An exposed beta strand poses a particular chemical problem: a binder has to satisfy its backbone hydrogen bonds while also suiting the aromatic, aliphatic and polar side chains around it. Here that strand belongs to a nucleotide-binding protein from Rhizobiaceae. All structures and binding outcomes below are computed predictions, with no experiments behind them.

Target sequence: MDSIVKAAEPPRSAAPADGIRLEASRDKESGKGVFPRIRASSPVADRYEPIMLSPEATIYSFTVIHPNPKSGLKPFALVYADFAEDVRVFGRLALAEGERPRIGAPVRVTTAPDATDVNKDYLFVVAEENVQ

Starting minibinder, 72 residues: QNDDNYLKIPGYVRVKIEDIEKIKVFKKEKSVTIFLKDGQRIEHHGKYLPKELGVSKKESKELIKLLKEVFQ

The two are predicted to dock like this:
Amino acid sequence: MDSIVKAAEPPRSAAPADGIRLEASRDKESGKGVFPRIRASSPVADRYEPIMLSPEATIYSFTVIHPNPKSGLKPFALVYADFAEDVRVFGRLALAEGERPRIGAPVRVTTAPDATDVNKDYLFVVAEENVQ
Amino acid sequence: QNDDNYLKIPGYVRVKIEDIEKIKVFKKEKSVTIFLKDGQRIEHHGKYLPKELGVSKKESKELIKLLKEVFQ
Repeated sequence: MDSIVKAAEPPRSAAPADGIRLEASRDKESGKGVFPRIRASSPVADRYEPIMLSPEATIYSFTVIHPNPKSGLKPFALVYADFAEDVRVFGRLALAEGERPRIGAPVRVTTAPDATDVNKDYLFVVAEENVQ
Repeated sequence: QNDDNYLKIPGYVRVKIEDIEKIKVFKKEKSVTIFLKDGQRIEHHGKYLPKELGVSKKESKELIKLLKEVFQ
């Protein structure tokens, strides 16, 4: 829950403010998306237009790292997530204890509490599933 | 952390091939598990397995062939 004031402060138009949005770019010629957003200072910046990614994505692939059991450290997950804007983003996936990732499952973007750059400090979490 | 050197796993995790003890491939589940000599293991699930391991298209065929020979 990131928006306390519902629809009270849209950035420009009435864009939904459902949470943290990653920032990408779209190549004007090919239509392909790239993450992260191409900086305005880049020599190729005029080839791209900035886009905001959807707040949710779906798991395309995932990797679970299992530390040595003797270490006492817990497994953690990495994911490639597909966004509706046809952009694939790699990131960490937070898992609840005993939770297993699933190909095609929905995830949403969040950040660490001390994040200063959403495109560097983002985290995926499993999105709320429906009634079972 | 097991980052750096050689076998990239989605481009952010790198595993030295010399640190690999064995690899198990589960074709029906489209997954692979890489067991490291230090007791770690890397469990990967994905449709494009060689790409998910961070190798080029050509190199992924050679890597898969080599890995199968190692576990022969």

The binder's fifth strand pairs with the target, its R41, E43 and H45 making backbone hydrogen bonds to target H66, V64 and F62 respectively. Nearby, binder P10 and Y12 meet target Y80 and F90, and binder Y48 rests against target Y60. Each trial alters the working design, meaning the best binder so far. Residues named here belong to the target if numbered 60 or above, and otherwise to the binder.

## Trial 1: positions 12, 41 and 43

Y to R at position 12, R to M at 41 and E to Y at 43, when placed in the working design, shift predicted binding unfavorably. The strands still pair, and R12 still touches target F90. However, the side-chain hydrogen bonds to target H66 disappear, along with the salt bridge to R100. New packing, including Y43 against target F62, apparently cannot replace these polar contacts.

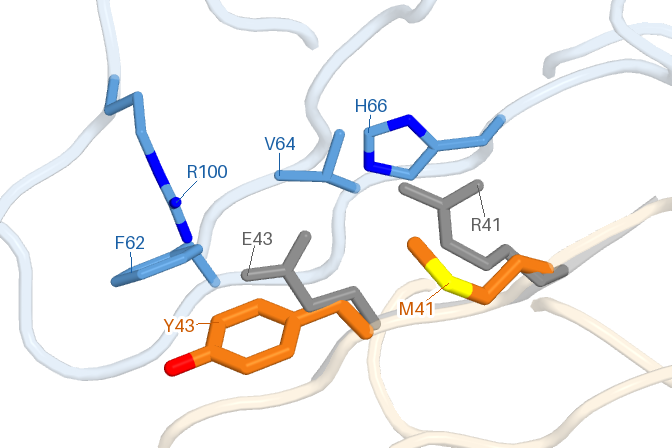
E to Y at 43 and R to M at 41 (old side chains gray, new orange), with target F62, V64, H66 and R100 in blue. Dashes in these pictures mark polar contacts in a single prediction; a bond that most other predictions lack is treated as absent in the text.

## Trial 2: positions 10 and 45

For P to G at position 10 with H to Y at 45, the prediction is about level with the working design. The tyrosine keeps histidine's contacts and adds a hydrogen bond to target R100, while the loop glycine nearly loses touch with Y80. A gain and a loss may cancel, and neither change is kept.

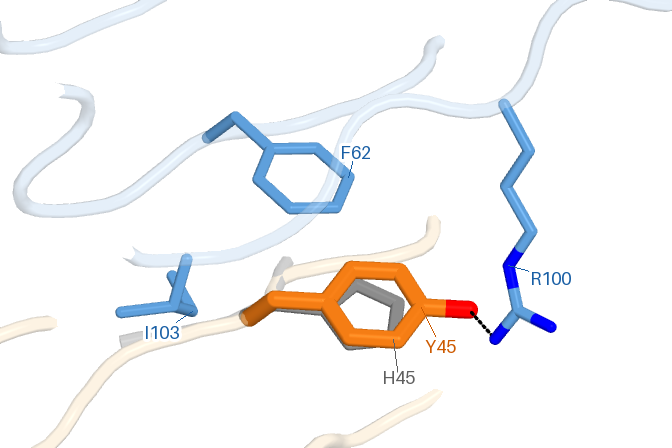
H to Y at 45, beside target F62, R100 and I103.

## Trial 3: positions 12, 40 and 43

Y to F at position 12, Q to M at 40 and E to S at 43 seem to diminish predicted affinity. The binder shifts, with F12 packing broadly around target L78, Y80 and F90, and residue 40 trading target P67 for I65. Short, neutral serine loses glutamate's links to H66 and R100, which may outweigh the extra packing.

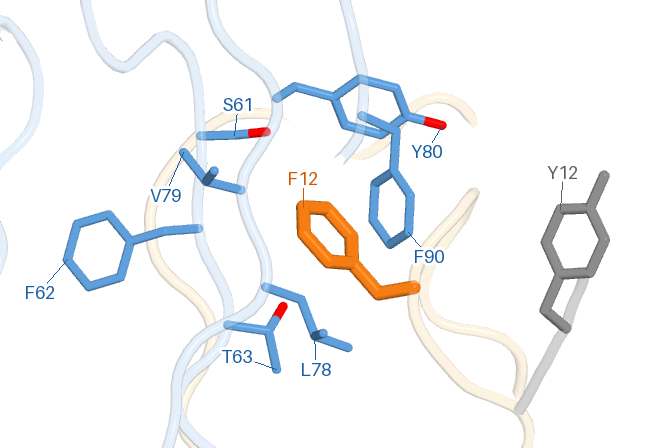
Y to F at 12 near target L78, Y80 and F90, with the old binder laid onto the new pose.

## Trial 4: positions 12 and 42

Y to F at position 12 and I to Q at 42 leave predicted binding about where it was, so the working design stands. F12 touches target L78 as well as F90, and Q42 lies against I65 as isoleucine does. Since phenylalanine is tolerated here, the previous loss more likely involves position 40 or 43.

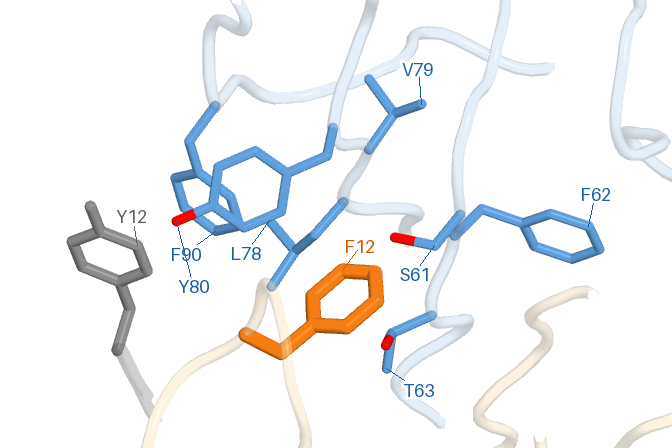
Y to F at 12 with target T63, L78, Y80 and F90, the old binder superposed on the new pose.

## Trial 5: positions 41 and 44

With R to L at position 41 and H to R at 44, the prediction is a large regression. Leucine retains the backbone pairing and packing at target H66 but has no polar group to offer it. R44 bonds to target S61, abandoning histidine's bonds to T63 and the F62 backbone. Both changes plausibly loosen the polar network along the paired strands.

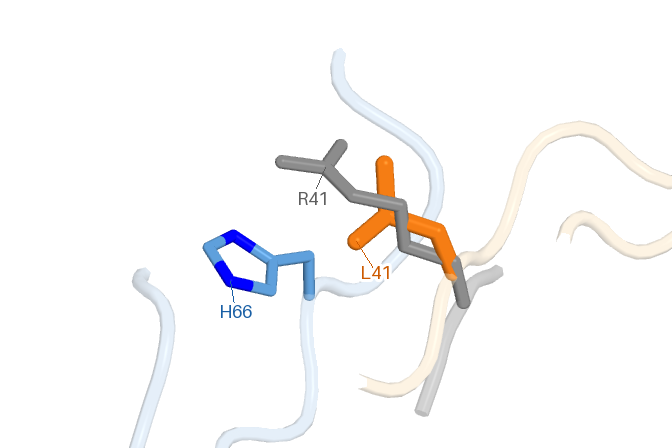
R to L at 41, beside target H66.

## Trial 6: positions 1, 39 and 41

Q to P at position 1, G to T at 39 and R to K at 41 seem to diminish predicted affinity sharply. Beforehand, Q1 has no stable target contact, G39 skims target H66 through P69, and R41 bonds to H66. The variant cannot be placed reliably, so crowding by threonine at the glycine site is only a guess.

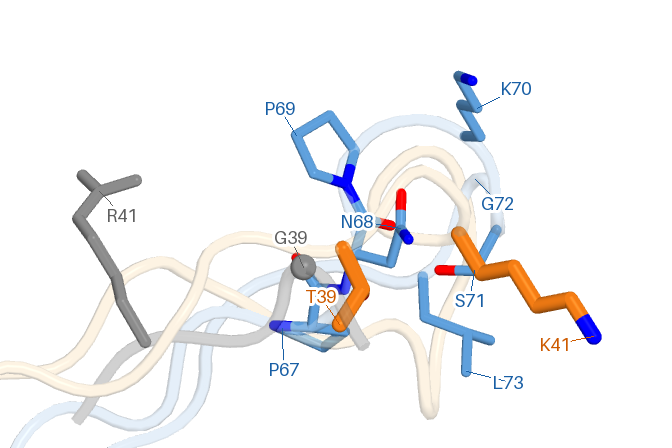
R to K at 41 and G to T at 39 near target P67 through L73, with the variant laid onto the earlier pose.

## Trial 7: positions 44 and 46

Putting H to D at position 44 and G to A at 46 into the working design shifts modelled binding unfavorably. Aspartate keeps a hydrogen bond to target T63 but loses the one to the F62 backbone. Alanine, like glycine, only grazes the target. The binder also moves, perhaps because this end of its strand is less well anchored.

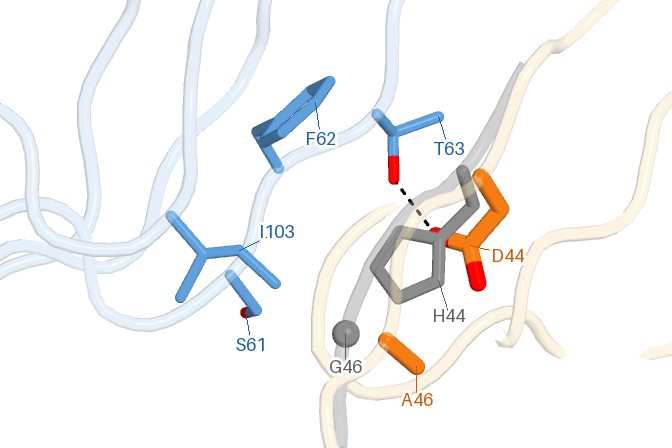
H to D at 44 and G to A at 46, with target S61, F62, T63 and I103.

## Trial 8: positions 41 and 43

For R to I at position 41 with E to F at 43, the computed result is a large regression. No dependable bound arrangement emerges. Neither hydrophobic side chain could reproduce the original polar bonds to target H66 and R100, which is a plausible cause.

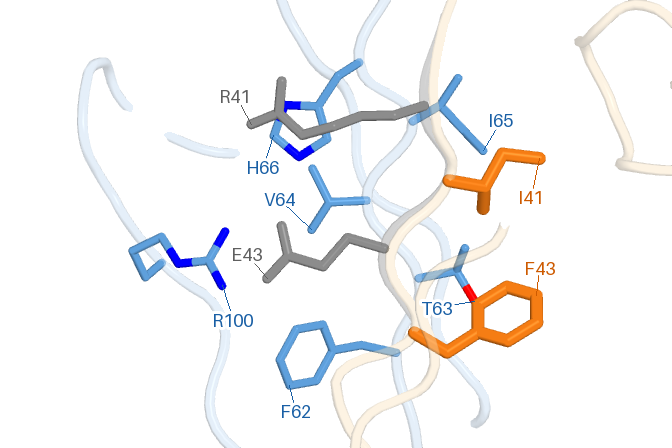
E to F at 43 and R to I at 41 near target F62 through H66 and R100, with the variant overlaid on the earlier pose.

## Trial 9: positions 43 and 45

E to I at position 43 and H to L at 45 appear to reduce expected affinity greatly. Leucine might look suited to target F62 and I103, where H45 packs, but isoleucine removes the charge facing R100. The variant's placement is too uncertain for contacts to show which change matters.

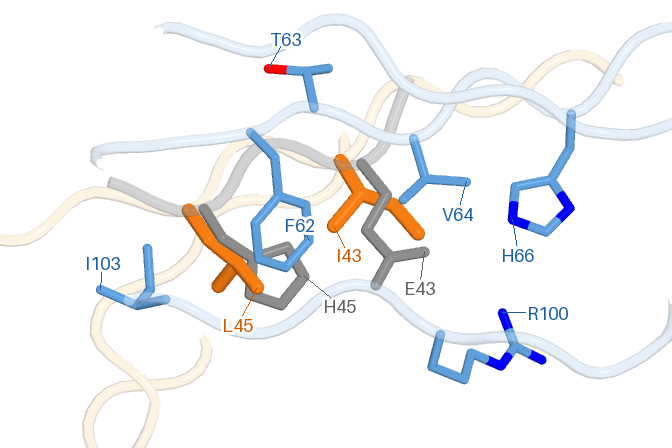
E to I at 43 and H to L at 45, with target F62, H66, R100 and I103.

## Trial 10: positions 10, 43 and 52

P to A at position 10, E to M at 43 and E to I at 52 shift predicted binding very unfavorably. In an altered pose, A10 gains a backbone hydrogen bond to target Y80, while loop residue 52 leaves Y60. Methionine touches target H66 but forms neither the hydrogen bond to it nor the R100 salt bridge, suggesting that similar length cannot substitute for a carboxylate.

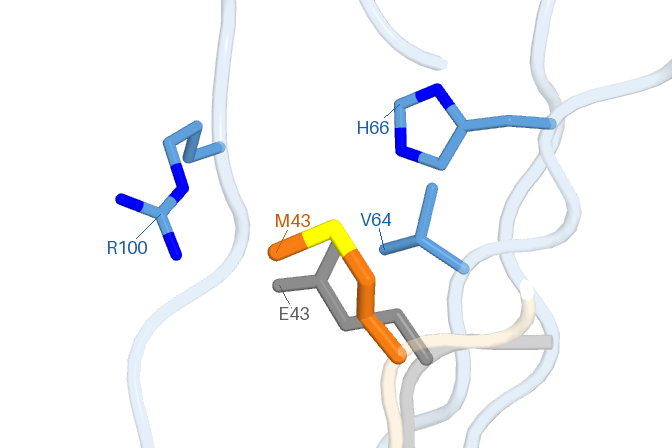
E to M at 43, facing target V64, H66 and R100.

## Trial 11: positions 12, 45 and 56

For Y to Q at position 12, H to Y at 45 and S to K at 56, the prediction is an improvement. Q12 stays against target F90, Y45 adds a hydrogen bond to R100, and residue 56 has no lasting contact before or after. Elsewhere, binder P10 gains a backbone hydrogen bond to target T63, V13 meets target I65, and E43 packs against H66 while losing its salt bridge. No single change can take the credit, and all three are carried forward.

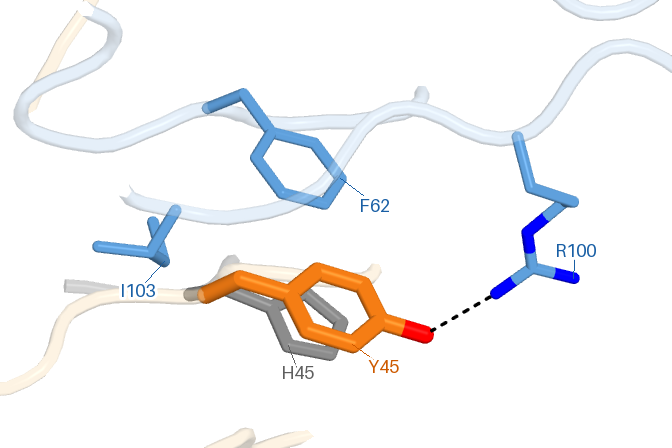
H to Y at 45, with target F62, R100 and I103.

## Trial 12: positions 10 and 45

P to G at position 10 and Y to Q at 45 seem to enhance predicted affinity, and both enter the working design. Q45 keeps the contacts with target F62 and I103 but releases R100, which again forms a salt bridge with binder E43. G10 gives up the T63 bond and most contact with target Y80, while binder Q12 now packs against Y80 and hydrogen bonds to it.

The smaller residues may be making room for their neighbors. The same glycine brings no net gain in trial 2, where positions 12 and 45 are tyrosines, so any benefit from it may depend on context.

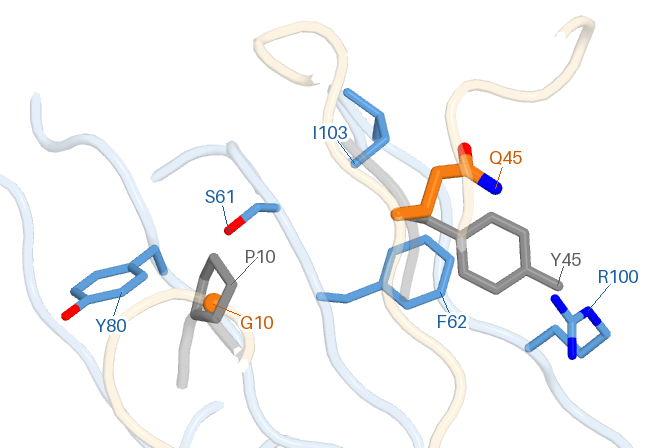
Y to Q at 45 and P to G at 10, with target S61, F62, Y80, R100 and I103.

## Trial 13: positions 12 and 48

Q to M at position 12 and Y to M at 48, placed in the updated working design, shift computed binding unfavorably. M12 packs widely around target L78, Y80 and F90 but loses the Y80 hydrogen bond, and M48 fails to hold target Y60. Broader hydrophobic contact apparently does not cover those losses.

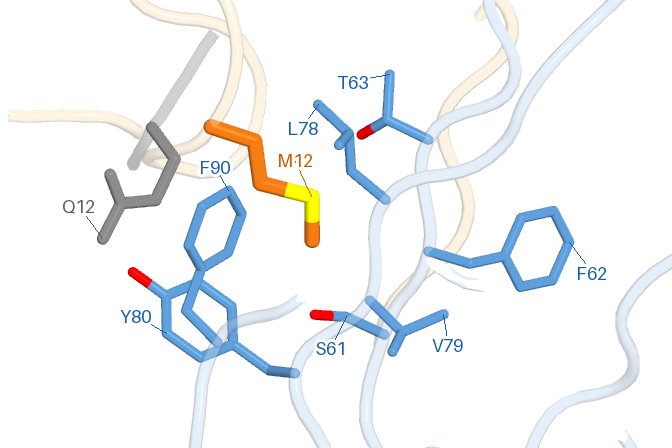
Q to M at 12, among target residues including T63, L78, Y80 and F90.

## Trial 14: positions 10 and 42

With G to V at position 10 and I to F at 42, the prediction falls far below the working design. Valine settles against target T63, L78, Y80 and F90, while binder Q12 loses its hold on Y80 and F90, suggesting competition for the same patch. F42 still contacts target I65, though its bulk could also contribute.

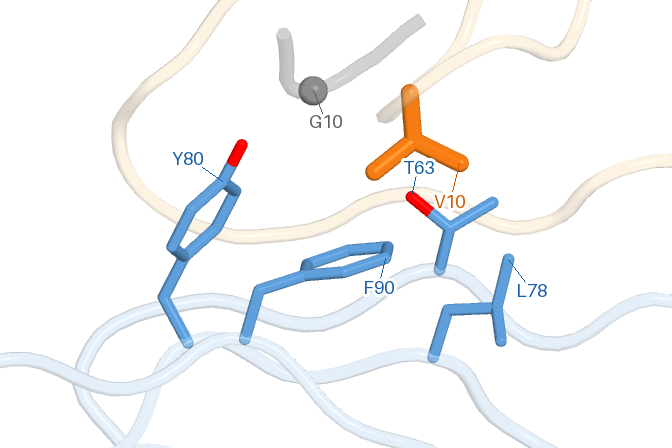
G to V at 10, with target T63, L78, Y80 and F90.

## Trial 15: positions 9, 38 and 48

I to T at position 9, D to P at 38 and Y to E at 48 seem to weaken modelled affinity severely. Residue 9 loses a marginal contact with target T63, P38 preserves the backbone bond to N68, and E48 keeps Y60 while adding Y80 and S61. The cost may be indirect, since binder Q12 loses target Y80 and binder K47 loses I103.

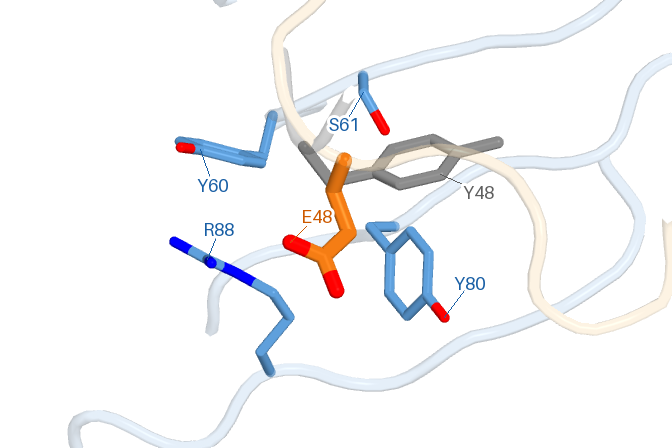
Y to E at 48 near target Y60, S61, Y80 and R88, with the old binder laid onto the new pose.

## Trial 16: positions 12 and 45

Q to N at position 12 and Q to H at 45 move predicted binding strongly in the unfavorable direction. Asparagine carries the same amide on a shorter arm, and it touches target F90 but no longer Y80. H45 retains F62 without I103, and binder K47 and Y48 lose their packing too. Reach at position 12 probably matters, although this pair does not isolate it.

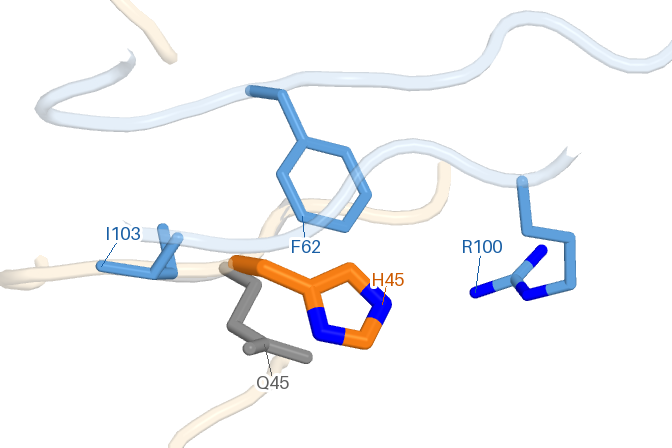
Q to H at 45, beside target F62, R100 and I103.

## Trial 17: positions 38 and 48

For D to E at position 38 with Y to F at 48, the computed outcome is a large regression. E38 keeps the backbone bond to target N68, but F48 has no steady contact with Y60. The Q12 hydrogen bond to target Y80 also goes, as does packing at P67 and I103. The contacts do not explain why such conservative changes spread so far.

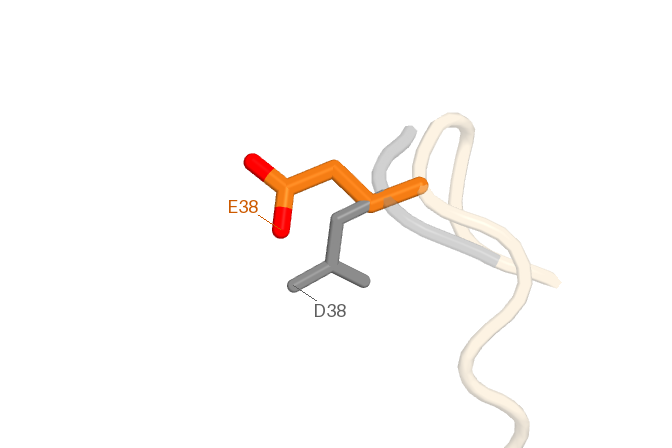
D to E at 38, with no target residue close enough to draw.

## Trial 18: positions 42, 47 and 48

I to P at position 42, K to Y at 47 and Y to K at 48 appear to cut predicted affinity steeply. The original residues touch target I65, I103 and Y60 respectively, whereas the variant has no trustworthy pose. Proline lacks a backbone NH and may distort the pairing strand, but the loop changes could also be responsible.

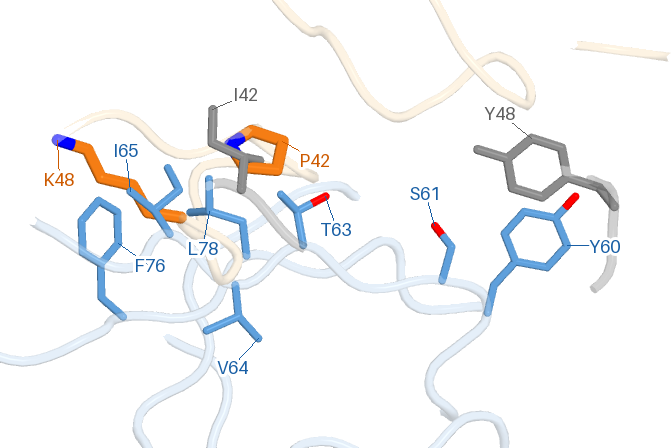
I to P at 42 and Y to K at 48 near target Y60, T63 and I65, with the variant laid onto the earlier pose.

## Trial 19: positions 41 and 43

R to H at position 41 and E to D at 43 shift expected binding very unfavorably. The bound arrangement is too uncertain to yield contacts. Aspartate preserves the charge, but both replacements are shorter and may fail to reach target H66 and R100 as the originals do.

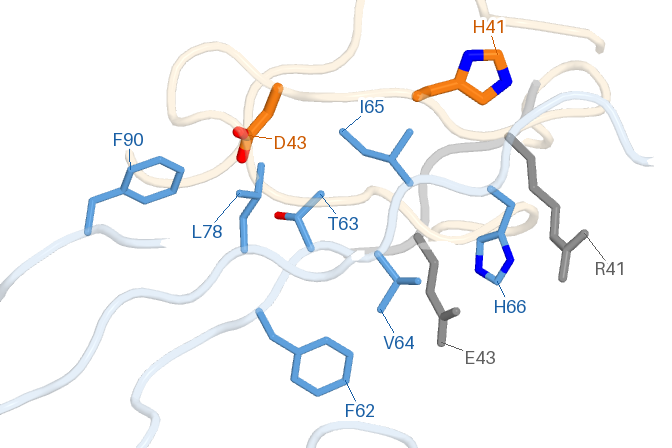
E to D at 43 and R to H at 41 near target F62 through H66, with the variant superposed on the earlier pose.

## The final design and what the target wants

The best design comes from trial 12 and is predicted to bind far better than the start. It carries P to G at position 10, Y to Q at 12, H to Q at 45 and S to K at 56.

Final sequence: QNDDNYLKIGGQVRVKIEDIEKIKVFKKEKSVTIFLKDGQRIEHQGKYLPKELGVKKKESKELIKLLKEVFQ

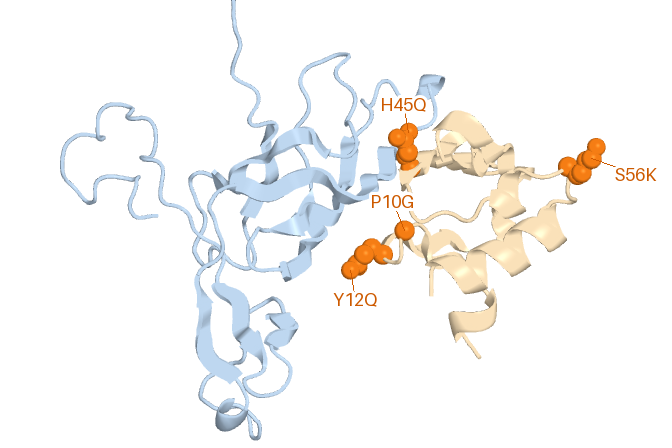
The final complex, with the target pale blue, the binder pale orange and side chains that differ from the start as orange spheres.

The predictions favor a binder strand that pairs through positions 41, 43 and 45 with target H66, V64 and F62, and carries polar side chains of sufficient reach. That means arginine at 41 against H66, glutamate at 43 for H66 and R100, histidine at 44 for T63 and the F62 backbone, and glutamine at 45 across F62 and I103. Position 42 covers target I65 with isoleucine and appears to tolerate glutamine.

Around that strand, they favor glutamine at 12 for target Y80 and F90, with glycine at 10 leaving it room. Binder K47 and Y48 hold target I103 and Y60 at one end, while Q40 and the backbone of residue 38 hold P67 and N68 at the other.

Because the changes come in groups, each preference is an inference. On that footing, the predictions argue against hydrophobic or shortened side chains at 41 and 43, proline within the strand, bulk at 10, replacing Y48, and extra packing that costs a well-placed hydrogen bond.